# Shaping a nanobody against a C1q domain protein

The target is a C1q domain protein from Eubacteriales: MQVQLQGSSGGTVANNVNVLFDTVINSPSANITYNAGTGTFFVQQPGNYLISWWVNTDGAGAETTVNFGIRVLSGSVFPSVFASSPSPVTTLQLNGSVLLTVTGTPTTFSLFNNSGATVSYGTSDVQANLVIIGLT

The starting nanobody, numbered sequentially like the target: QVQLVESGGGLVQAGGSLRLSCAASGITSDILEMAWYRQDPGKQRALVARITSPGDSEYDDSVKGRFTISRDNAKNTVHLQMNSLKPEDTAVYYCNAFAGREKRNYWGQGTQVTVSS

Modelled complex:
Amino acid sequence: MQVQLQGSSGGTVANNVNVLFDTVINSPSANITYNAGTGTFFVQQPGNYLISWWVNTDGAGAETTVNFGIRVLSGSVFPSVFASSPSPVTTLQLNGSVLLTVTGTPTTFSLFNNSGATVSYGTSDVQANLVIIGLT
Amino acid sequence: QVQLVESGGGLVQAGGSLRLSCAASGITSDILEMAWYRQDPGKQRALVARITSPGDSEYDDSVKGRFTISRDNAKNTVHLQMNSLKPEDTAVYYCNAFAGREKRNYWGQGTQVTVSS
């Protein structure tokens, strides 16, 4: 599955709030479903999954390290996995990847802002991207 | 035919309690997530609480510790227990269900909650 955020040019995401991807680019498997209303992904088959994502950011204050991560909300026991800006720099493309093991179904996860502050999205045509693929 | 039928709204004094209920029918696949939204006049619907089919819940910060969402998967029902109500909680409350196979959000008609001081 691949999703993007295309409708939030110059928009914001508050601390502890999910990125609300608004565009489904491709959804070839019935085993992965996305709720655009809540920013929640549902994985309905056990296995190993690669999640790759990026977010364009343009502001959270000069003293803020931008931090986003994948969190598992239910279904599997899995630690949150974060990426952060290399220093208090808030204009960048932040990216990350997660090797997720799904043991119980449905396993739910989201990409969320963990920066401790509201983050502004960039003004580009695409503000965020996420791909999830099954490995096994 | 899909229907979400809400009940339990009404007029209550500040500090009181209400229990909202919603029954979903006509959805033939698993309902992966159910939620309550509120709408103020002239504004978009805002998420109040959501609950996944495994039972994980999340709340808007303004209602944490006062409201409790629960669901009965066998009956496809969701409830919102609203305690310690404030005049600011006055709104139309909408039930929502996300169906996995249909990949669709379904909405109820709304129920009015009015909290008097």
């Amino acid at each position: 599955m691949q999703v993007q955020l295309q409708g939030s040019s110059g928009g914001t995401v508050a601390n502890n709030v999910n990125v609300l991807f608004d565009t489904v680019i491709n959804s070839p498997s019935a085993n992965i479903t996305y709720n655009a209303g809540t920013g929640t992904f549902f994985v309905q088959q056990p296995g190993n999954y690669l999640i790759s994502w990026w977010v364009n950011t343009d502001g959270a204050g000069a003293e803020t390290t931008v931090n986003f991560g994948i969190r598992v909300l239910s279904g599997s026991v899995f630690p949150s996995v974060f990426a952060s800006s290399p220093s208090p720099v808030t204009t960048l493309q932040l990216n990350g990847s997660v090797l997720l093991t799904v043991t119980g179904t449905p396993t739910t996860f989201s990409l969320f802002n963990n920066s401790g502050a509201t983050v502004s999205y960039g003004t580009s045509d695409v503000q965020a991207n996420l791909v999830i693929i099954g490995l096994t | 035919q899909v229907q979400l039928v809400e009940s339990g709204g009404g007029l209550v004094q500040a500090g009181g309690s209400l229990r909202l209920s919603c029954a979903a029918s006509g959805i033939t696949s698993d309902i992966l997530e159910m939620a309550w939204y509120r709408q103020d006049p002239g504004k978009q619907r805002a998420l109040v609480a959501r609950i996944t089919s495994p039972g994980d819940s999340e709340y808007d910060d303004s209602v944490k510790g006062r409201f409790t969402i629960s669901r009965d998967n066998a009956k496809n029902t969701v409830h919102l227990q609203m305690n310690s109500l404030k005049p600011e909680d006055t709104a139309v409350y909408y039930c929502n269900a996300f169906a996995g196979r249909e990949k669709r959000n379904y909405w109820g008609q709304g129920t009015q909650v009015t909290v008097s001081s």

Every structure and outcome here is computed from a predicted interface, and none is measured.

## CDR2 near the target's Leu73

The binder's Asp56 rests against the target's Ser74 and hydrogen-bonds to it. In your opinion, does D56E push affinity up or down?

Neither, the prediction suggests, so the starting design remains our baseline, the design to beat. Glu56 touches the target's Leu73 and Ser74 without the hydrogen bond, and the binder's Pro54 leaves Ser74. The gains and losses may simply cancel.

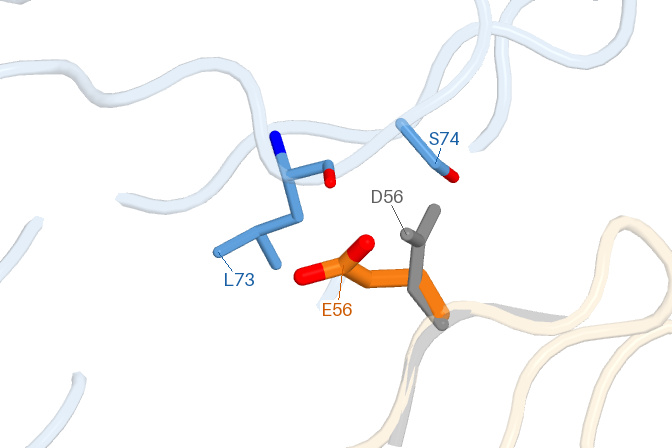
D56E beside target Leu73 and Ser74, with the old side chain gray, the new one orange and target residues blue. Each close-up shows one of several predicted models, with close polar atoms joined by dashes; the text goes by what most predictions agree on, which may be fewer bonds.

The binder's Arg50 lies against the target's Thr38 and hydrogen-bonds to Thr38 and Thr40. Which way does binding move with R50Y?

Upward: predicted binding improves, and this candidate becomes the baseline. Tyr50 covers the target's Thr38, Thr40 and Leu73 and hydrogen-bonds to Asn18, while the binder's Pro54 loses target Pro106. Threonines carry methyl groups as well as hydroxyls, so a broad ring probably suits this patch better than a flexible, charged chain.

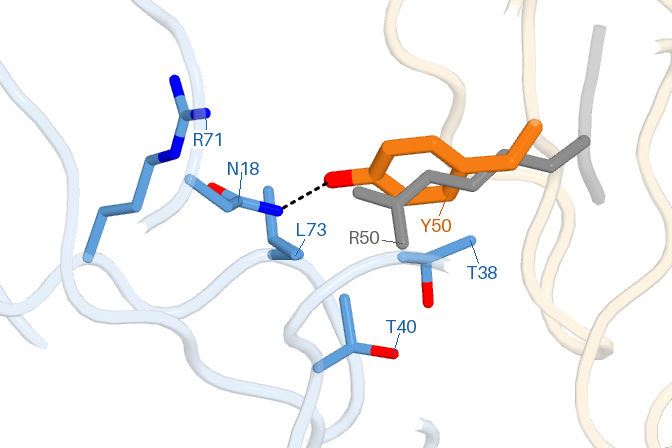
R50Y with target Asn18, Thr38, Thr40, Arg71 and Leu73.

## CDR3 along the target's Thr33 to Asn35

The binder's Phe98 sits against the target's Thr33, Asn35 and Phe42. How does F98R fare against the baseline?

It is predicted to fare far worse, and we keep Phe98. The candidate cannot be placed reliably on the target, so there are no new contacts to read. Presumably a charged group, costly to strip of water, is a poor substitute for a ring beside Phe42.

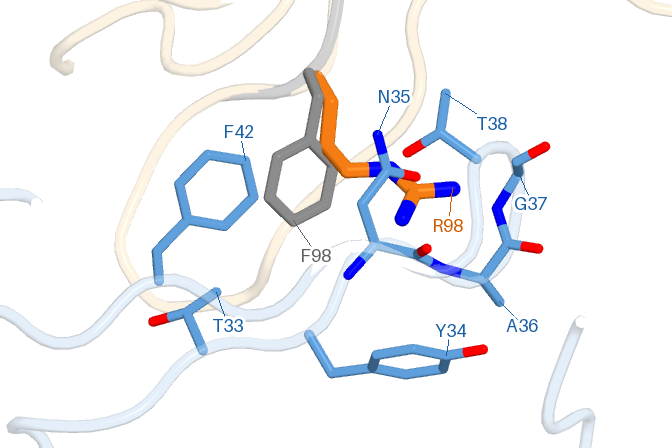
F98R laid onto the baseline's pose, with target Thr33 through Thr38 and Phe42.

Valine is nonpolar, like the binder ring that meets target Thr33, Asn35 and Phe42. Does F98V help or harm?

It harms predicted binding severely, and again no dependable arrangement of the complex emerges. Being hydrophobic is apparently not enough: valine is probably too short to cover the same surface. Phe98 stays.

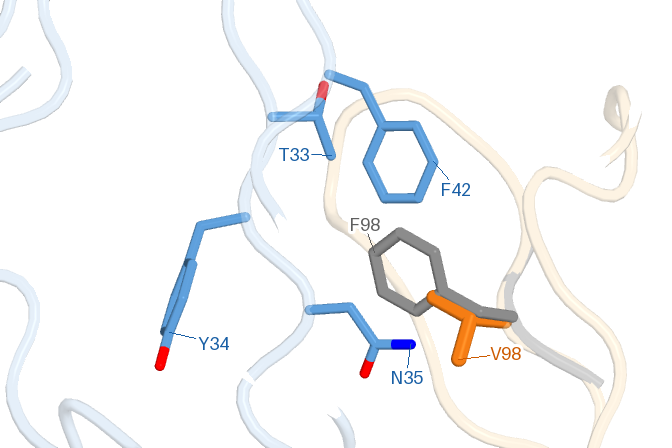
F98V laid onto the baseline's pose, with target Thr33, Tyr34, Asn35 and Phe42.

The binder's Asn105 hydrogen-bonds to the target's Asn35. Following N105S, how does the candidate compare with the baseline?

It is expected to bind comparably, and we retain Asn105. The shorter serine only grazes Asn35. Elsewhere, the binder's Leu32 gains target Pro106, while its Tyr50 and Glu58 lose target Leu73. The hydrogen bond seems to be worth little, perhaps because water can replace it.

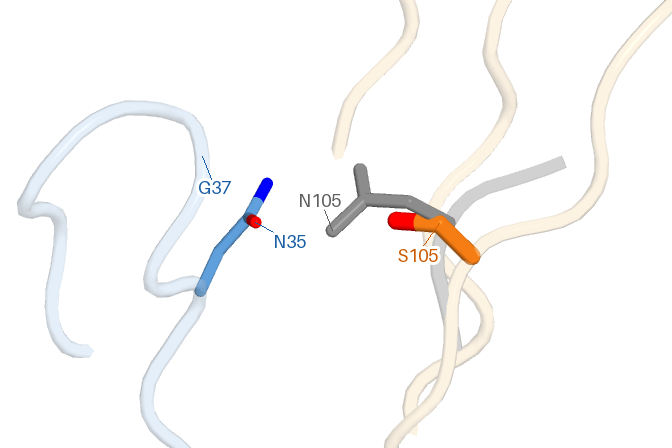
N105S near target Asn35 and Gly37.

The binder's Gly100, having no side chain, scarcely reaches the target's Thr33. Would you say G100N raises or lowers affinity?

It raises the computed affinity, and Asn100 joins Tyr50 in the baseline. The new amide hydrogen-bonds to the target's Gln44. That bond need not be the cause, however, since replacing glycine also fills space and restricts the backbone, which may steady the loop.

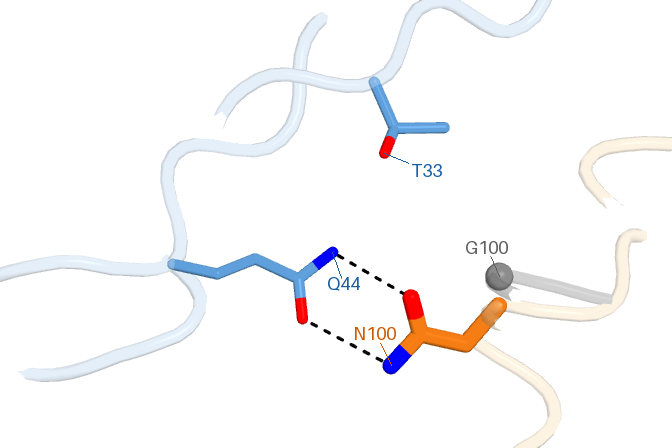
G100N with target Thr33 and Gln44.

## CDR2 and CDR3 around the target's Pro106, Gln44 and Thr40

In the current baseline, Pro54 of the binder's CDR2 touches the target's Ser74. In which direction, if any, does P54L shift binding?

Sharply upward in the prediction, and Leu54 is carried forward. It lies against the target's Pro106, and its neighbours adjust: the binder's Thr52 meets target Leu73 and Ser74, and its Asp56 hydrogen-bonds to Ser74. Farther off, the binder's Lys103 stops leaning on target Thr33. Leucine's reach toward Pro106, together with a better-seated loop, plausibly explains the gain.

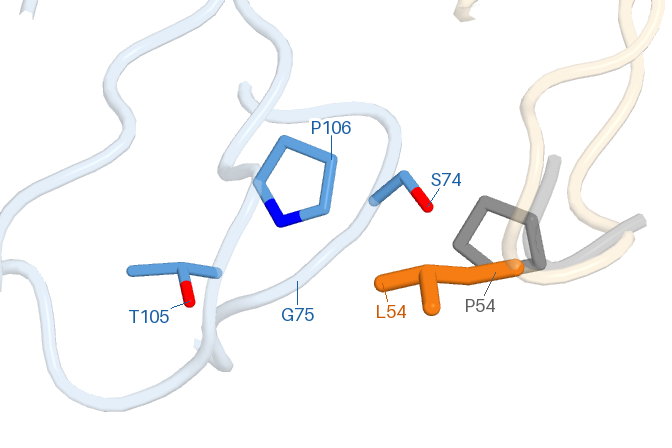
P54L with target Ser74, Gly75, Thr105 and Pro106.

Return to CDR3, where the binder's Asn100 hydrogen-bonds to the target's Gln44. How does N100L fare?

About equally, as modelled, so Asn100 remains. Leu100 merely brushes the target's Thr33 and Gln44, and the binder's Lys103 loses its hydrogen bond to Thr33. The bond to Gln44 therefore looks dispensable, and the earlier gain may have come from having a side chain in place of glycine.

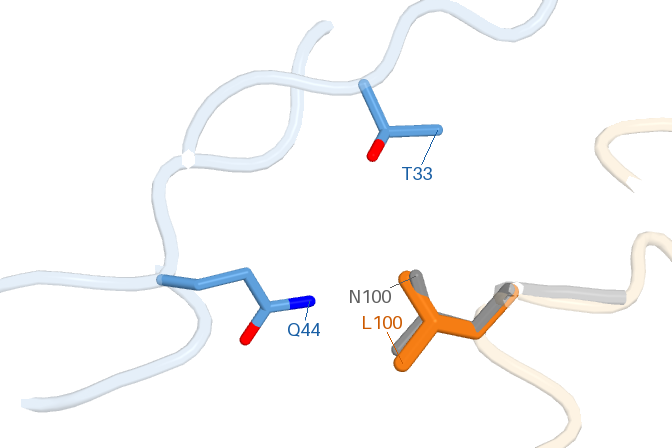
N100L with target Thr33 and Gln44.

The binder's Tyr50 lays its ring across target Thr38, Thr40 and Leu73 and offers its hydroxyl to Asn18. Does Y50F, which removes that hydroxyl, help or harm?

Neither, really: predicted binding holds, and Tyr50 stays. Phe50 covers the same patch without bonding to Asn18, while the binder's Leu32 loses target Thr33. This comparison suggests that the ring does most of the work.

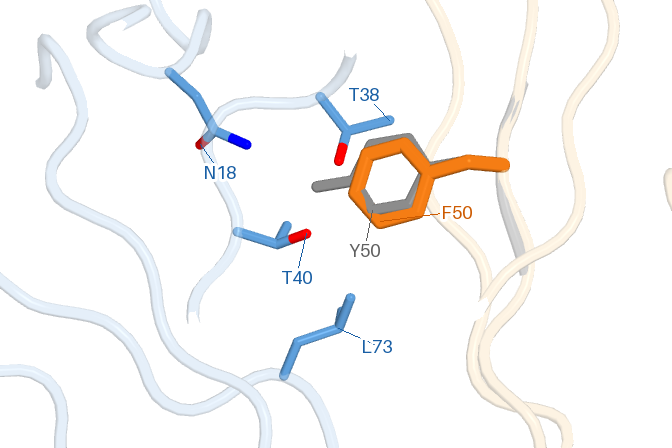
Y50F with target Asn18, Thr38, Thr40 and Leu73.

Ser53, in the binder's CDR2, makes only glancing contact with the target's Pro106. After S53L, how does binding compare with the baseline?

It is predicted to be comparable, and we keep Ser53. Leu53 settles against Pro106, but the binder's Thr52 and Asp56 both lose target Leu73. A contact gained on one side of the loop may be paid for on the other.

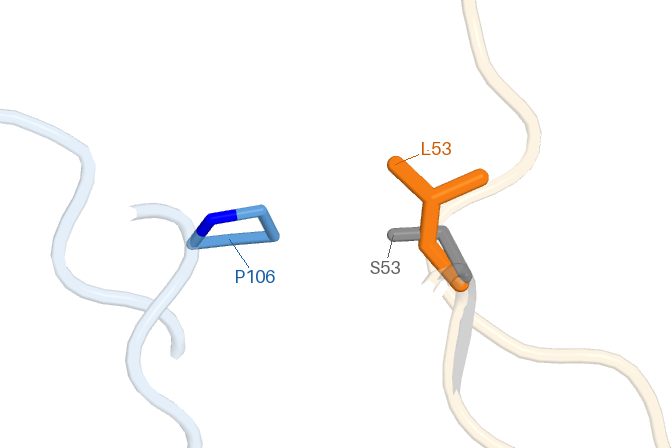
S53L beside target Pro106.

## CDR1 over the target's Phe42

The binder's Leu32 nestles among the target's Thr33, Phe42 and Pro106. Do you think L32T sends affinity up or down?

Far down, by prediction, and the mutation is dropped. No trustworthy binding position is found, so the reason must be inferred: threonine is shorter and more polar, and probably leaves this largely nonpolar space unfilled.

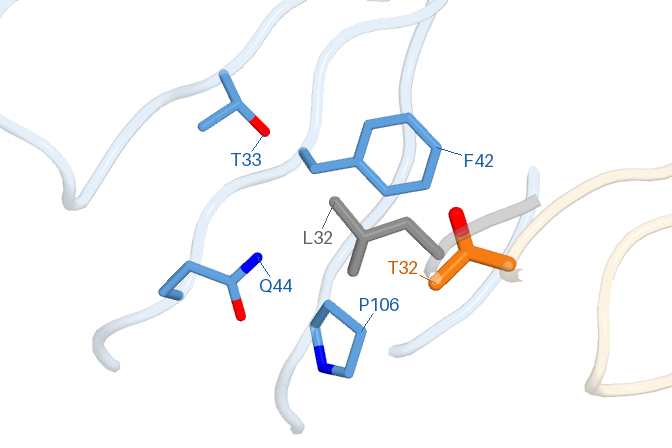
L32T with target Thr33, Phe42, Gln44 and Pro106.

L32Y puts a larger side chain where the binder's leucine meets target Thr33, Phe42 and Pro106. Which way does binding go?

Downward: modelled binding deteriorates greatly, and Leu32 stays. Tyr32 still touches Phe42 and Pro106 and even hydrogen-bonds to the target's Gln44. Yet it no longer meets Thr33, which also loses its contacts with the binder's Phe98 and Lys103. The bulky ring may be pushing CDR3 away from that strand.

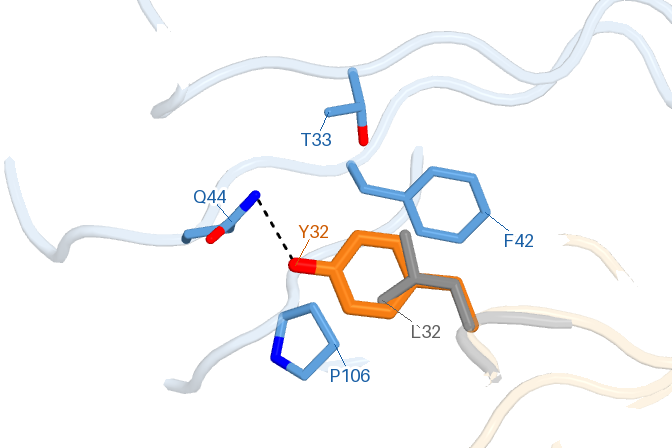
L32Y with target Thr33, Phe42, Gln44 and Pro106.

## CDR2 from the target's Thr38 to Pro106

Recall that the binder's Tyr50 spans target Thr38, Thr40 and Leu73 and bonds to Asn18. How does Y50E, with its negative charge, fare?

It fares worse in the prediction and is set aside. Of those partners, Glu50 keeps only Thr38. A salt bridge appears between the binder's Glu58 and the target's Arg71, but apparently cannot make up for the missing ring.

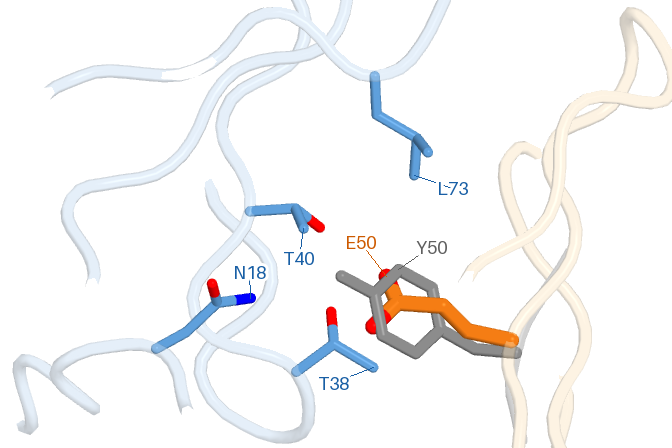
Y50E with target Asn18, Thr38, Thr40 and Leu73.

The binder's Leu54 rests on the target's Pro106. Does L54I, the same atoms differently branched, help or harm?

It harms the expected binding, so we keep leucine. Ile54 touches target Ser74 instead of Pro106, as proline did just before P54L. The binder's Thr52 also loses target Leu73, and its Leu32 loses target Thr33. Branching next to the backbone probably steers the side chain away from Pro106.

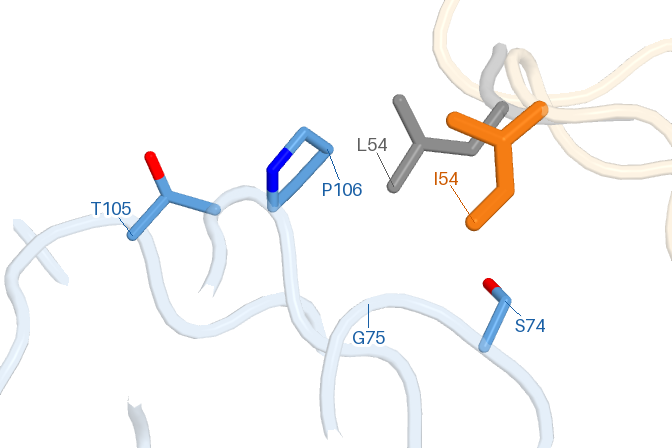
L54I with target Ser74, Gly75, Thr105 and Pro106.

Y50K places a positive charge where the binder's tyrosine meets target Asn18, Thr38, Thr40 and Leu73. How does this candidate compare with the baseline?

It is predicted to bind worse and is not kept. Lys50 touches Thr38 and hydrogen-bonds to Thr40, while the binder's Glu33 loses its own bond to Thr40 and its Thr52 leaves target Thr108. Binder Glu58 again pairs with target Arg71. Since either charge falls short, the lost ring is the likelier cause.

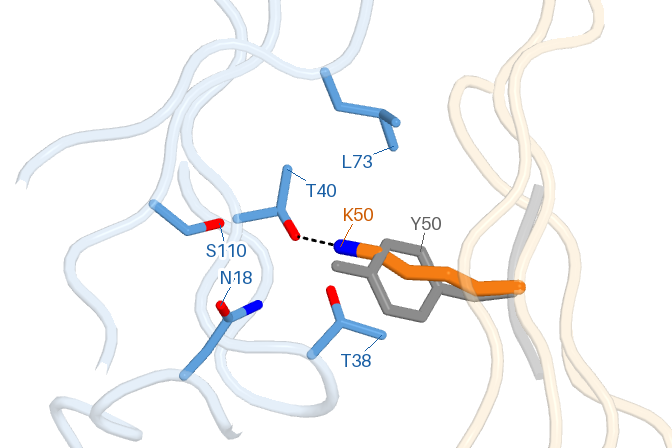
Y50K with target Asn18, Thr38, Thr40, Leu73 and Ser110.

Y50S keeps a hydroxyl but removes the binder's ring from target Thr38, Thr40 and Leu73. Would you expect affinity to rise or fall?

The computed affinity falls, and Tyr50 remains. Ser50 hardly reaches Thr38, and the salt bridge from binder Glu58 to target Arg71 appears once more without rescuing the candidate. Serine is uncharged, which strengthens the inference that aromatic coverage is what matters here.

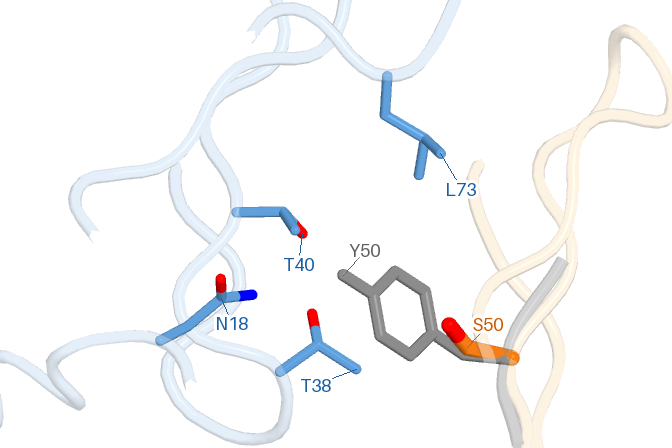
Y50S with target Asn18, Thr38, Thr40 and Leu73.

## The whole interface

The best design overall carries R50Y+P54L+G100N and is predicted to bind far better than the start, through a confidently modelled interface.

Its sequence is: QVQLVESGGGLVQAGGSLRLSCAASGITSDILEMAWYRQDPGKQRALVAYITSLGDSEYDDSVKGRFTISRDNAKNTVHLQMNSLKPEDTAVYYCNAFANREKRNYWGQGTQVTVSS

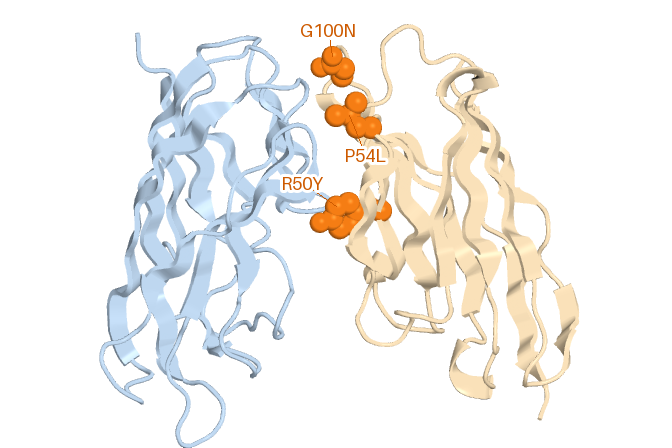
The final complex, with the target pale blue, the binder pale orange and the side chains changed by R50Y+P54L+G100N as orange spheres.

So what does this target want from a binder? The predictions favor well-fitted, largely nonpolar side chains: Phe98 and Leu32 around the target's Phe42 and Thr33, tyrosine or phenylalanine at position 50 over its Thr38, Thr40 and Leu73, and Leu54 against its Pro106. At binder position 100, asparagine is preferred to glycine, and leucine serves about as well.

The hydrogen bonds from binder positions 50, 56, 100 and 105 each look expendable where tested. The binder's Glu33 bonds to target Asn35, Thr38 and Thr40, but no candidate tests its importance.

The predictions argue against charged or small residues at binder positions 50 and 98, threonine or tyrosine at 32, and proline or isoleucine at 54. At these positions they favor a side chain whose length and shape match the target's surface, and being hydrophobic does not appear to be enough.